Designing a nanobody against a phage ABA sandwich domain

The site on this target posed a mixed chemical problem: a binder had to cover a patch of nonpolar side chains while accommodating the acidic residues along its edge. The target was a phage ABA sandwich domain-containing protein from Pseudomonadota, possibly just one domain of it, and the binder was a nanobody of 119 residues. All structures and binding outcomes described here were computed, not measured.

Target sequence: MTTDRELLELAAKAAGIEINYARQRERDESVYQGIGLWTNTQTTWNPLTDDGDALRLAVTMNADITIGKSVKVVLFSPILKEEDSICGKWVVQGRNDASAVRECIVRAAASIGEDMP

Starting nanobody: QVQLVESGGGLVQAGGSLRLSCAASGYTDSINFMGWYRQAPGKERELVAGIYIILGGTYYADSVKGRFTISRDNAKNTVYLQMNSLKPEDTAVYYCAALSATEEKKLYWGQGTQVTVSS

Predicted complex (target, then binder):
């Protein structure tokens, strides 16, 4: 089972987001249960819950987003596999609210991160 | 609609350094990523280093980490690849590429510049 934390880490990998691992470890060793990724000493990144983070991720990855009864996202990556760009695709079935769109974007990006060397 | 012009390739002895430059022109406002790829004879083209422009992160292939540095001059739409501690296995044609939000959704490529590292 892929946790939200693992999805965010894979999506960050796909989008070239650098994680501040020292700050991340400080929170992980505390009693706090947050899942956003620390990308510097002052801010976190969480496209699962933040509309702006999700929109910027989609724009960075040149997303095609289709919203009907379900949500479909296709993302495009500069990383090559067998001389073709890695493409990330995801469908969220039977939901079409903002959280479904955010989830779909993140999962499509995470699928690219999982395929990256 | 995006044109990429590379420069800085050449012949260098192992242990030496080169700096590659790539200037982008045309419809550059929608460029979301710029990077350097390389292809040695008989091998697949690979991403060596890149900059994700909107989110600000960088990528480096494991084979070049600590030796190569990508940088960008935002005012000039130009990226640079500083290549230090060069090895014969770095010999390749180096291509600049940009990912732009166009209807084709694909990488735009420069012409390539040869880098040859002799032992």
């Amino acid at each position: 089972m892929t946790t939200d934390r693992e999805l965010l880490e894979l999506a960050a990998k796909a989008a070239g987001i650098e994680i501040n691992y020292a700050r991340q470890r400080e929170r992980d060793e505390s009693v706090y249960q947050g899942i956003g990724l620390w990308t510097n000493t002052q801010t976190t990144w969480n496209p699962l819950t933040d509309d702006g983070d999700a929109l910027r991720l989609a724009v960075t990855m040149n997303a095609d987003i289709t919203i009907g009864k379900s949500v479909k996202v296709v993302l495009f990556s500069p990383i090559l596999k067998e001389e073709d760009s890695i493409c990330g695709k995801w469908v969220v079935q039977g939901r079409n609210d903002a959280s479904a769109v955010r989830e779909c974007i993140v999962r499509a990006a995470a699928s690219i991160g999982e395929d990256m060397p | 609609q995006v044109q990429l012009v590379e420069s800085g390739g050449g012949l260098v002895q192992a242990g030496g350094s080169l700096r590659l430059s790539c200037a982008a022109s045309g419809y550059t406002d929608s460029i979301n990523f710029m990077g350097w790829y390389r292809q040695a004879p008989g091998k697949e083209r690979e991403l060596v280093a890149g900059i994700y422009i909107i989110l600000g992160g960088t990528y480096y292939a494991d084979s070049v980490k600590g030796r190569f540095t990508i940088s960008r001059d935002n005012a000039k739409n130009t990226v640079y690849l500083q290549m230090n501690s060069l090895k014969p296995e770095d010999t390749a044609v180096y291509y600049c590429a940009a990912l732009s939000a166009t209807e084709e959704k694909k990488l735009y490529w420069g012409q390539g510049t040869q880098v040859t590292v002799s032992s």

Numbering runs sequentially along each chain rather than following an antibody scheme. At the start, the binder's CDR1 touched target V59, N62 and P78, its CDR2 lay over target A14 to I17, R56, T60 and I79, and its CDR3 reached target N62, D64 and F76. At each step a script made mutations in the parent, the best nanobody so far.

With F33W+Y52F+L99W, binding was predicted to improve. In CDR2, Y52 had hydrogen-bonded to the backbone of target A14. F52 gave up that bond, kept target A15 and P78, and added T60, M61 and I79, mostly nonpolar surroundings that plausibly suited a ring without a hydroxyl. W33 in CDR1 stayed on target P78, while W99 in CDR3 traded target N62 for S77 and P78. Credit could not be divided, and all three mutations were carried forward.

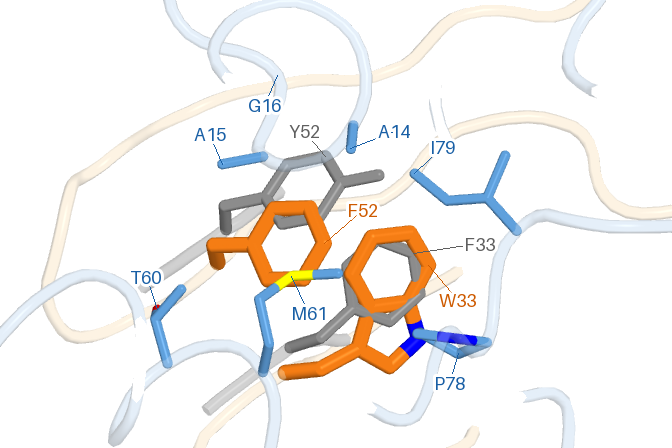
Y52F and F33W near target A15, T60, M61, P78 and I79, with old side chains gray, new ones orange and target residues blue. The close-ups each come from a single predicted structure, whose polar contacts are dashed; the discussion ignores those that don't recur across predictions.

Once F52M+L55F was in place, the nanobody was expected to bind far worse. F52 had lain among target A15, M61 and P78, and its CDR2 neighbor L55 against target I17, R56, L57 and T60. The variant could not be placed reliably. Both replacements were hydrophobic, so shape may have mattered more than greasiness. The parent was kept.

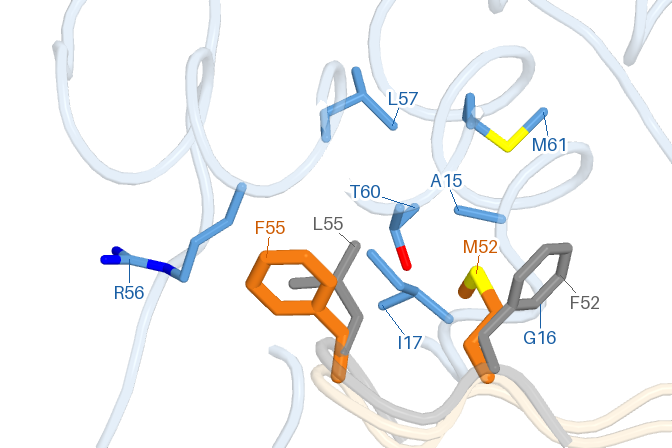
F52M and L55F overlaid on the parent's pose, near target A15, I17, T60 and M61.

The W33I+I54E+A101P variant was also predicted to bind far worse, and no dependable complex emerged. It removed the ring from target P78, put a charge where CDR2's I54 had touched target R56 and V59, and stiffened CDR3 at a position that only grazed target N62. The nearby arginine evidently did not make this glutamate-bearing combination workable.

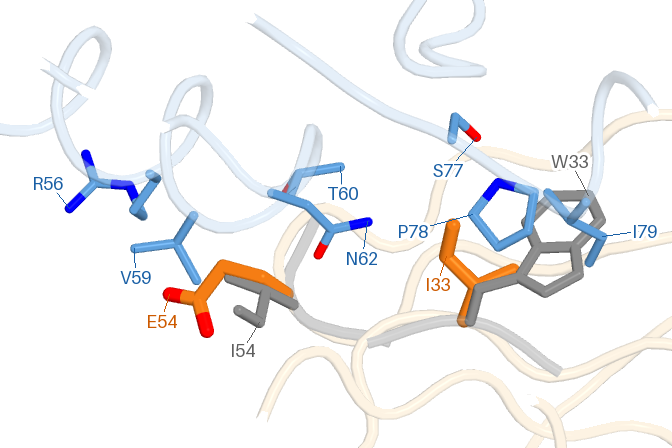
I54E and W33I near target R56, V59 and P78.

In the F52K+I54F+Y59F variant, modelled recognition of the target was far poorer than in the parent. Its binding mode was uncertain. Burying a lysine among F52's largely nonpolar partners was a likely cost, although the ring introduced by target V59 and the hydroxyl removed from Y59, a CDR2 contact of target I79, could have contributed.

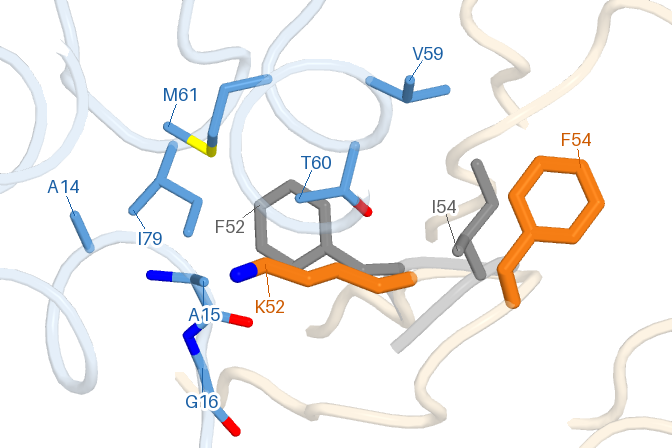
F52K and I54F overlaid on the parent's pose, near target A15, V59, M61 and I79.

Modelled with the target, N32W+F52R+I54Y seemed a far weaker binder and had no settled orientation. N32 in CDR1 had hydrogen-bonded to target N62 and the backbone of V59, which a bulky tryptophan was unlikely to reproduce. Position 52 again received a charge, and position 54 a ring.

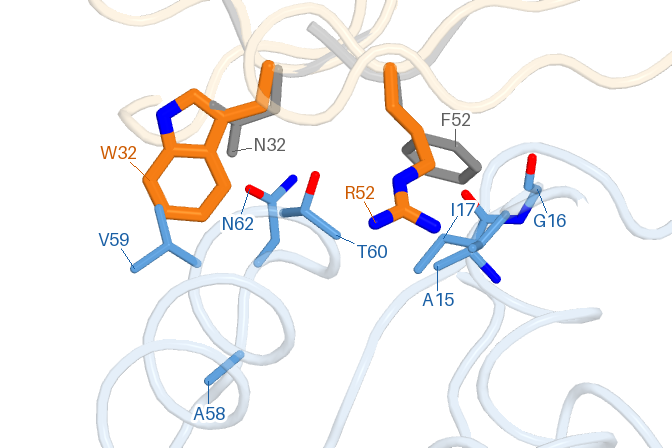
F52R and N32W overlaid on the parent's pose, near target A15, V59, T60 and N62.

The predicted effect of Y59T+S100N on binding was roughly neutral. The short T59 lost tyrosine's contact with target I79 and merely brushed G16 and M116, while CDR3 position 100 remained marginal to target N62. Binder F52 also left target I79, but framework Y37 and R45 gained hydrogen bonds to target L80 and E83, perhaps compensating. Neither mutation was retained.

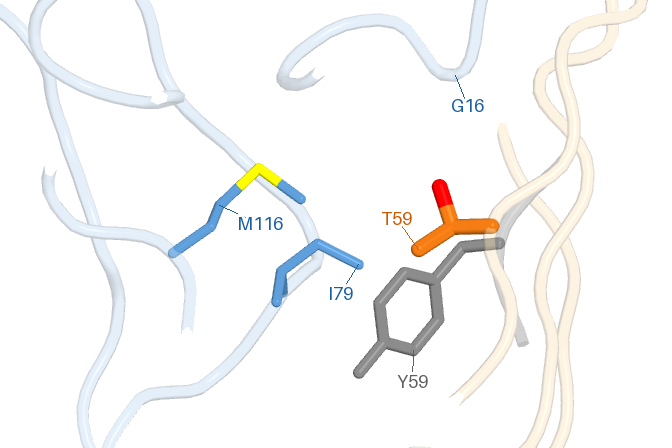
Y59T near target G16, I79 and M116.

With F52L+L55G, binding would probably be severely compromised. No trustworthy placement was found. Leucine offered less surface than the ring to target M61 and P78, and glycine left no side chain for target I17 and T60, so CDR2 presumably lost much of its nonpolar footing.

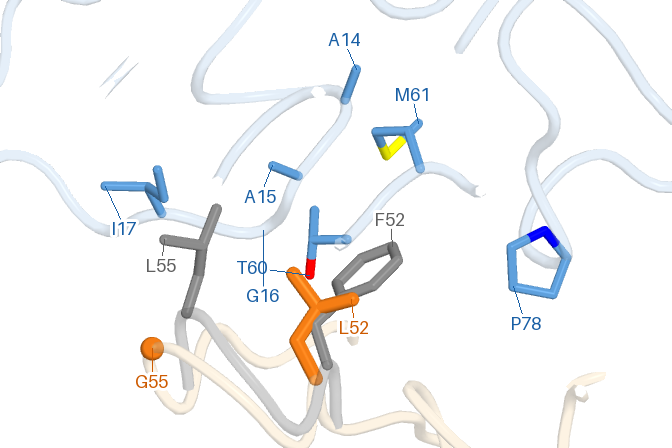
F52L and L55G overlaid on the parent's pose, near target I17, T60, M61 and P78.

Carrying W33F+W99L+S100G, the nanobody was expected to bind worse. F33 and L99 both still reached target P78, but position 99 lost target S77, and G100 stayed peripheral. Binder F52 slipped off target P78, and I54 off target R56. Restoring two starting residues while keeping F52 suggested that the tryptophans mattered, though the flexible glycine clouded the comparison.

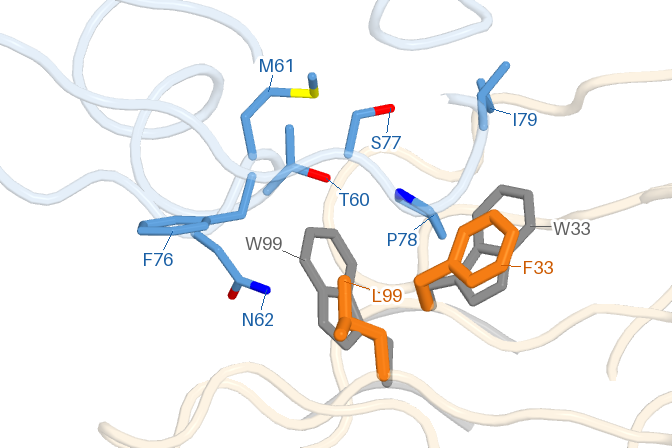
W99L and W33F near target S77, P78 and I79.

The L55I+K105R variant was predicted to bind better. In CDR3, R105 preserved lysine's salt bridge to target D64 and its contact with F76. It lost a hydrogen bond to the backbone of target N62 but gained contact with D84, including a bond between the two backbones. Arginine's broad, charged tip plausibly suited this acidic edge. I55 held target I17 and T60 while releasing R56 and L57. The pair went forward together as the new parent.

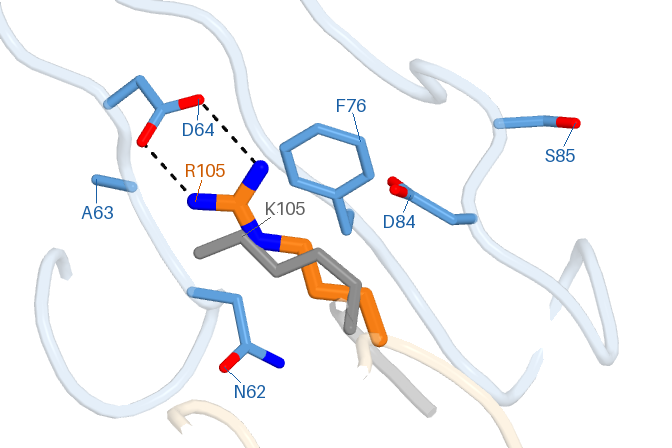
K105R near target N62, D64, F76 and D84.

For W33T+K106I, computed recognition fell far below the parent's, and the complex was poorly defined. W33 had covered target P78 and I79, a span that small, polar threonine could hardly match. K106 in CDR3 had only skirted target E82 and E83, but its charge may still have helped there.

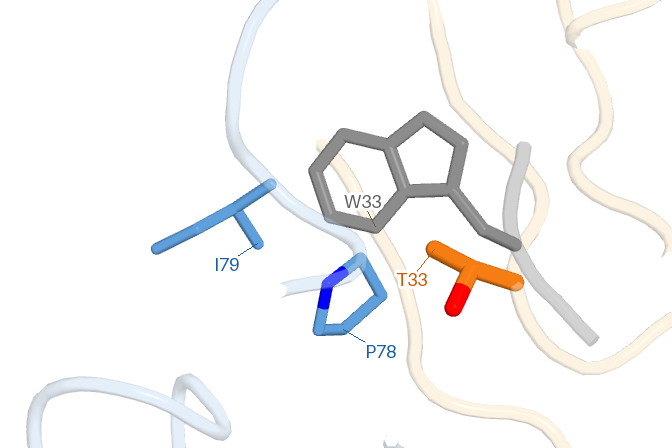
W33T near target P78 and I79.

In the modelled complex, W33F+F52Y+W99F appeared a far weaker binder. Y52 recovered its hydrogen bond to the backbone of target A14 but lost M61 and I79. F33 kept tryptophan's partners, F99 lost target E83, and binder R105 lost its backbone bond to target D84. The recovered bond apparently could not offset the reduced packing.

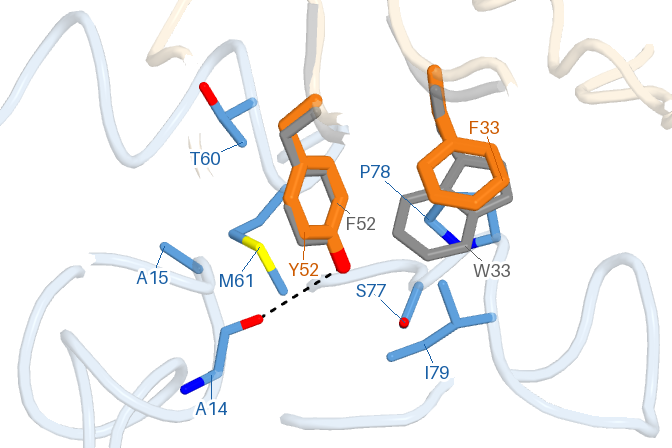
F52Y and W33F near target A14, M61, P78 and I79.

The computed effect of A101L+L107T was negative. L101 made fuller contact with target N62, and T107, also in CDR3, exchanged leucine's packing against target E82 for hydrogen bonds to E83. Meanwhile binder R105 lost its backbone bond to target D84. The new polar contacts may not have repaid that loss and the cost of shedding water.

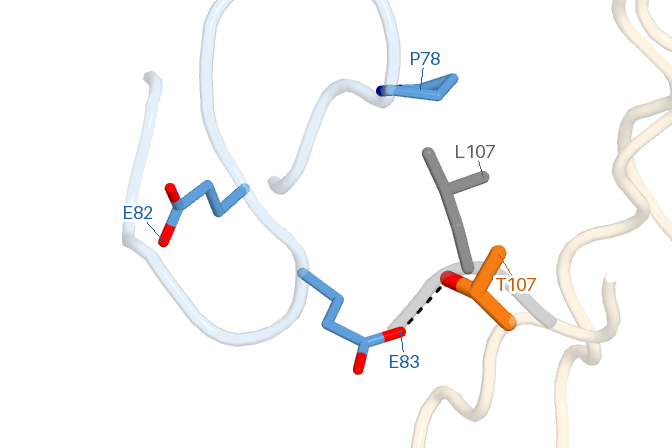
L107T near target P78, E82 and E83.

With I55F+G57Q, binding was forecast to suffer heavily, and the variant found no convincing position. I55 had rested against target I17 and T60, while G57 in CDR2 passed lightly over target A15 to I17. Enlarging either could have crowded this part of the site.

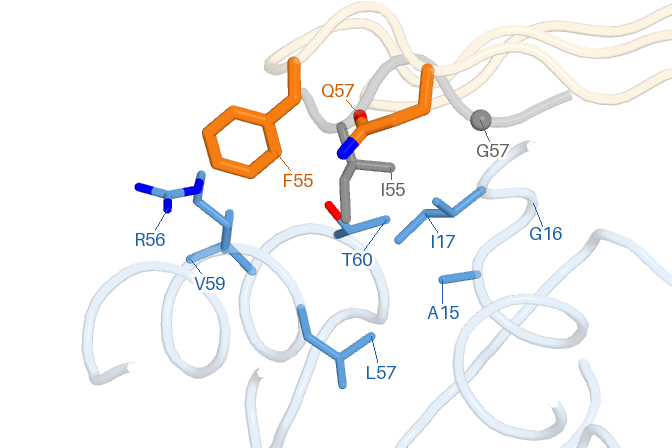
I55F and G57Q near target A15, G16, I17 and T60.

Given A101V+K106Q, the nanobody was expected to bind far worse. V101 pressed more closely on target N62, and Q106 lost even lysine's slight contact with target E82 and E83. These small changes did not explain so large a drop. Removing a positive charge near acids, or disturbing CDR3's shape, remained possibilities.

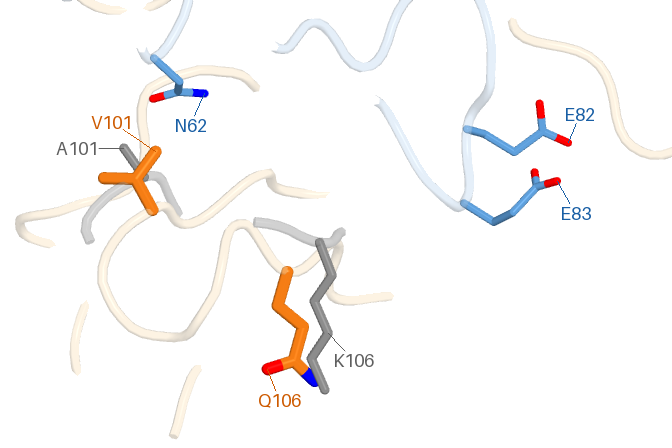
A101V and K106Q near target N62, E82 and E83.

The I54L+L107M variant was predicted to bind better. L54 kept target V59 and regained R56, while the longer, flexible M107 kept target E82 and reached P78. Binder R105 also gained a salt bridge to target D84. These modest nonpolar changes seemed to refine the fit, and both entered the parent, with neither tested alone.

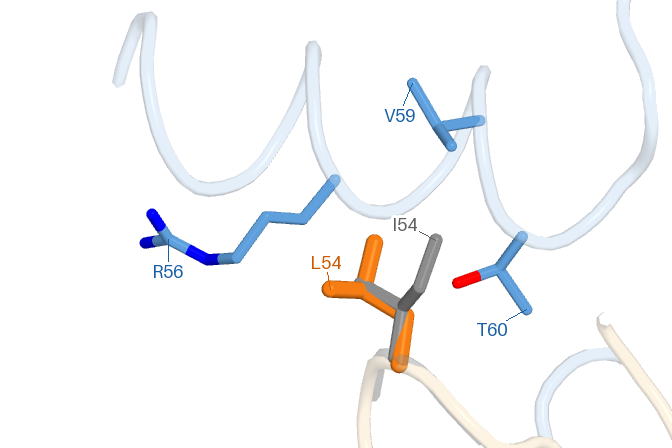
I54L near target R56, V59 and T60.

In the W33F+Y59P variant, predicted recognition was poorer than in the parent. F33 kept target P78 but lost I79, and P59 traded target I79 and M116 for G16. Binder F52 left target I79 too, and framework R45 lost its salt bridge to target E82. Uncovering target I79 may have outweighed the contacts gained by framework Y37 and E44.

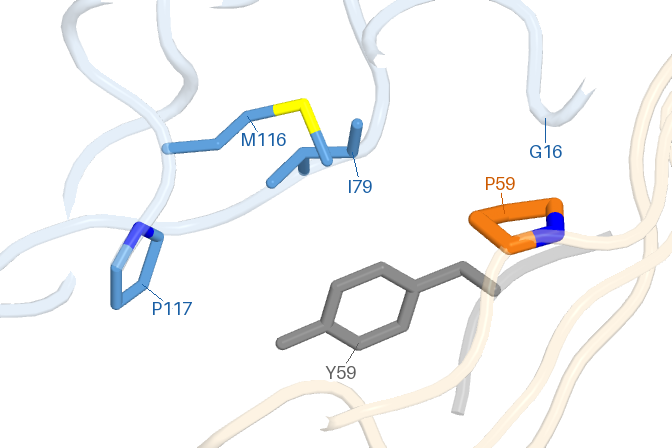
Y59P near target G16, I79 and M116.

Modelled against the target, L54Q+I55F+R105D looked a far weaker binder, with no reliable arrangement. D105 put a negative charge where arginine had paired with target D64 and D84, making repulsion likely. Q54 brought a polar group to target V59, and F55 added bulk beside target I17 and T60.

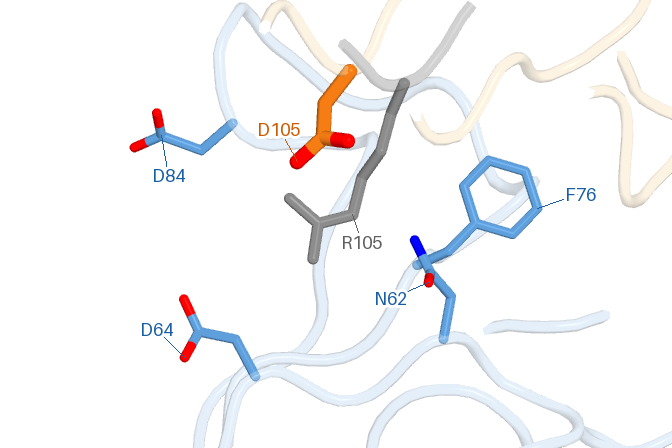
R105D near target N62, D64, F76 and D84.

The best design overall carried F33W+Y52F+I54L+L55I+L99W+K105R+L107M. It was predicted to bind far better than the starting nanobody, and its interface was modelled with confidence.

Final nanobody: QVQLVESGGGLVQAGGSLRLSCAASGYTDSINWMGWYRQAPGKERELVAGIFILIGGTYYADSVKGRFTISRDNAKNTVYLQMNSLKPEDTAVYYCAAWSATEERKMYWGQGTQVTVSS

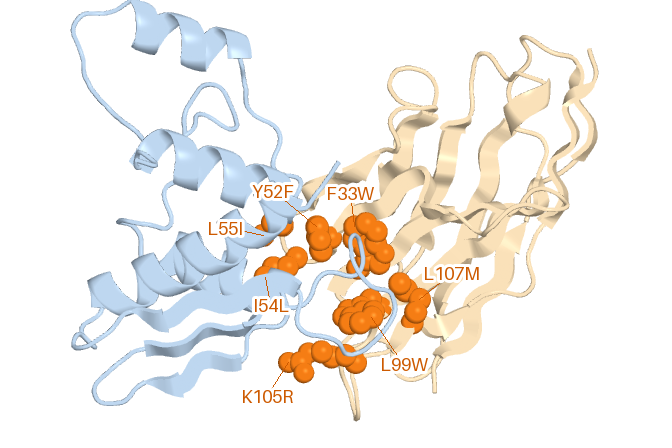
The whole final complex, with the target pale blue, the binder pale orange and side chains that differ from the start as orange spheres.

The predictions favored broad nonpolar coverage of target P78 and I79, supplied by tryptophans at binder positions 33 and 99, phenylalanine at 52 and methionine at 107. F52 also reached target A15, T60 and M61. Branched aliphatic side chains suited binder positions 54 and 55, with leucine by target R56 and V59 and isoleucine by target I17 and T60. At the acidic edge, the models favored binder R105 between target D64 and D84, with R45 paired to target E82.

Since mutations always came in groups, the cautions are inferences. The predictions favored keeping F52 and W33, avoiding rings or polar groups at binder position 54, avoiding phenylalanine or glycine at 55, leaving A101 small, and preserving the positive charges at 105 and 106. Binder positions 59 and 100 tolerated threonine and asparagine together, but added hydrogen bonds did not reliably make up for lost nonpolar contact.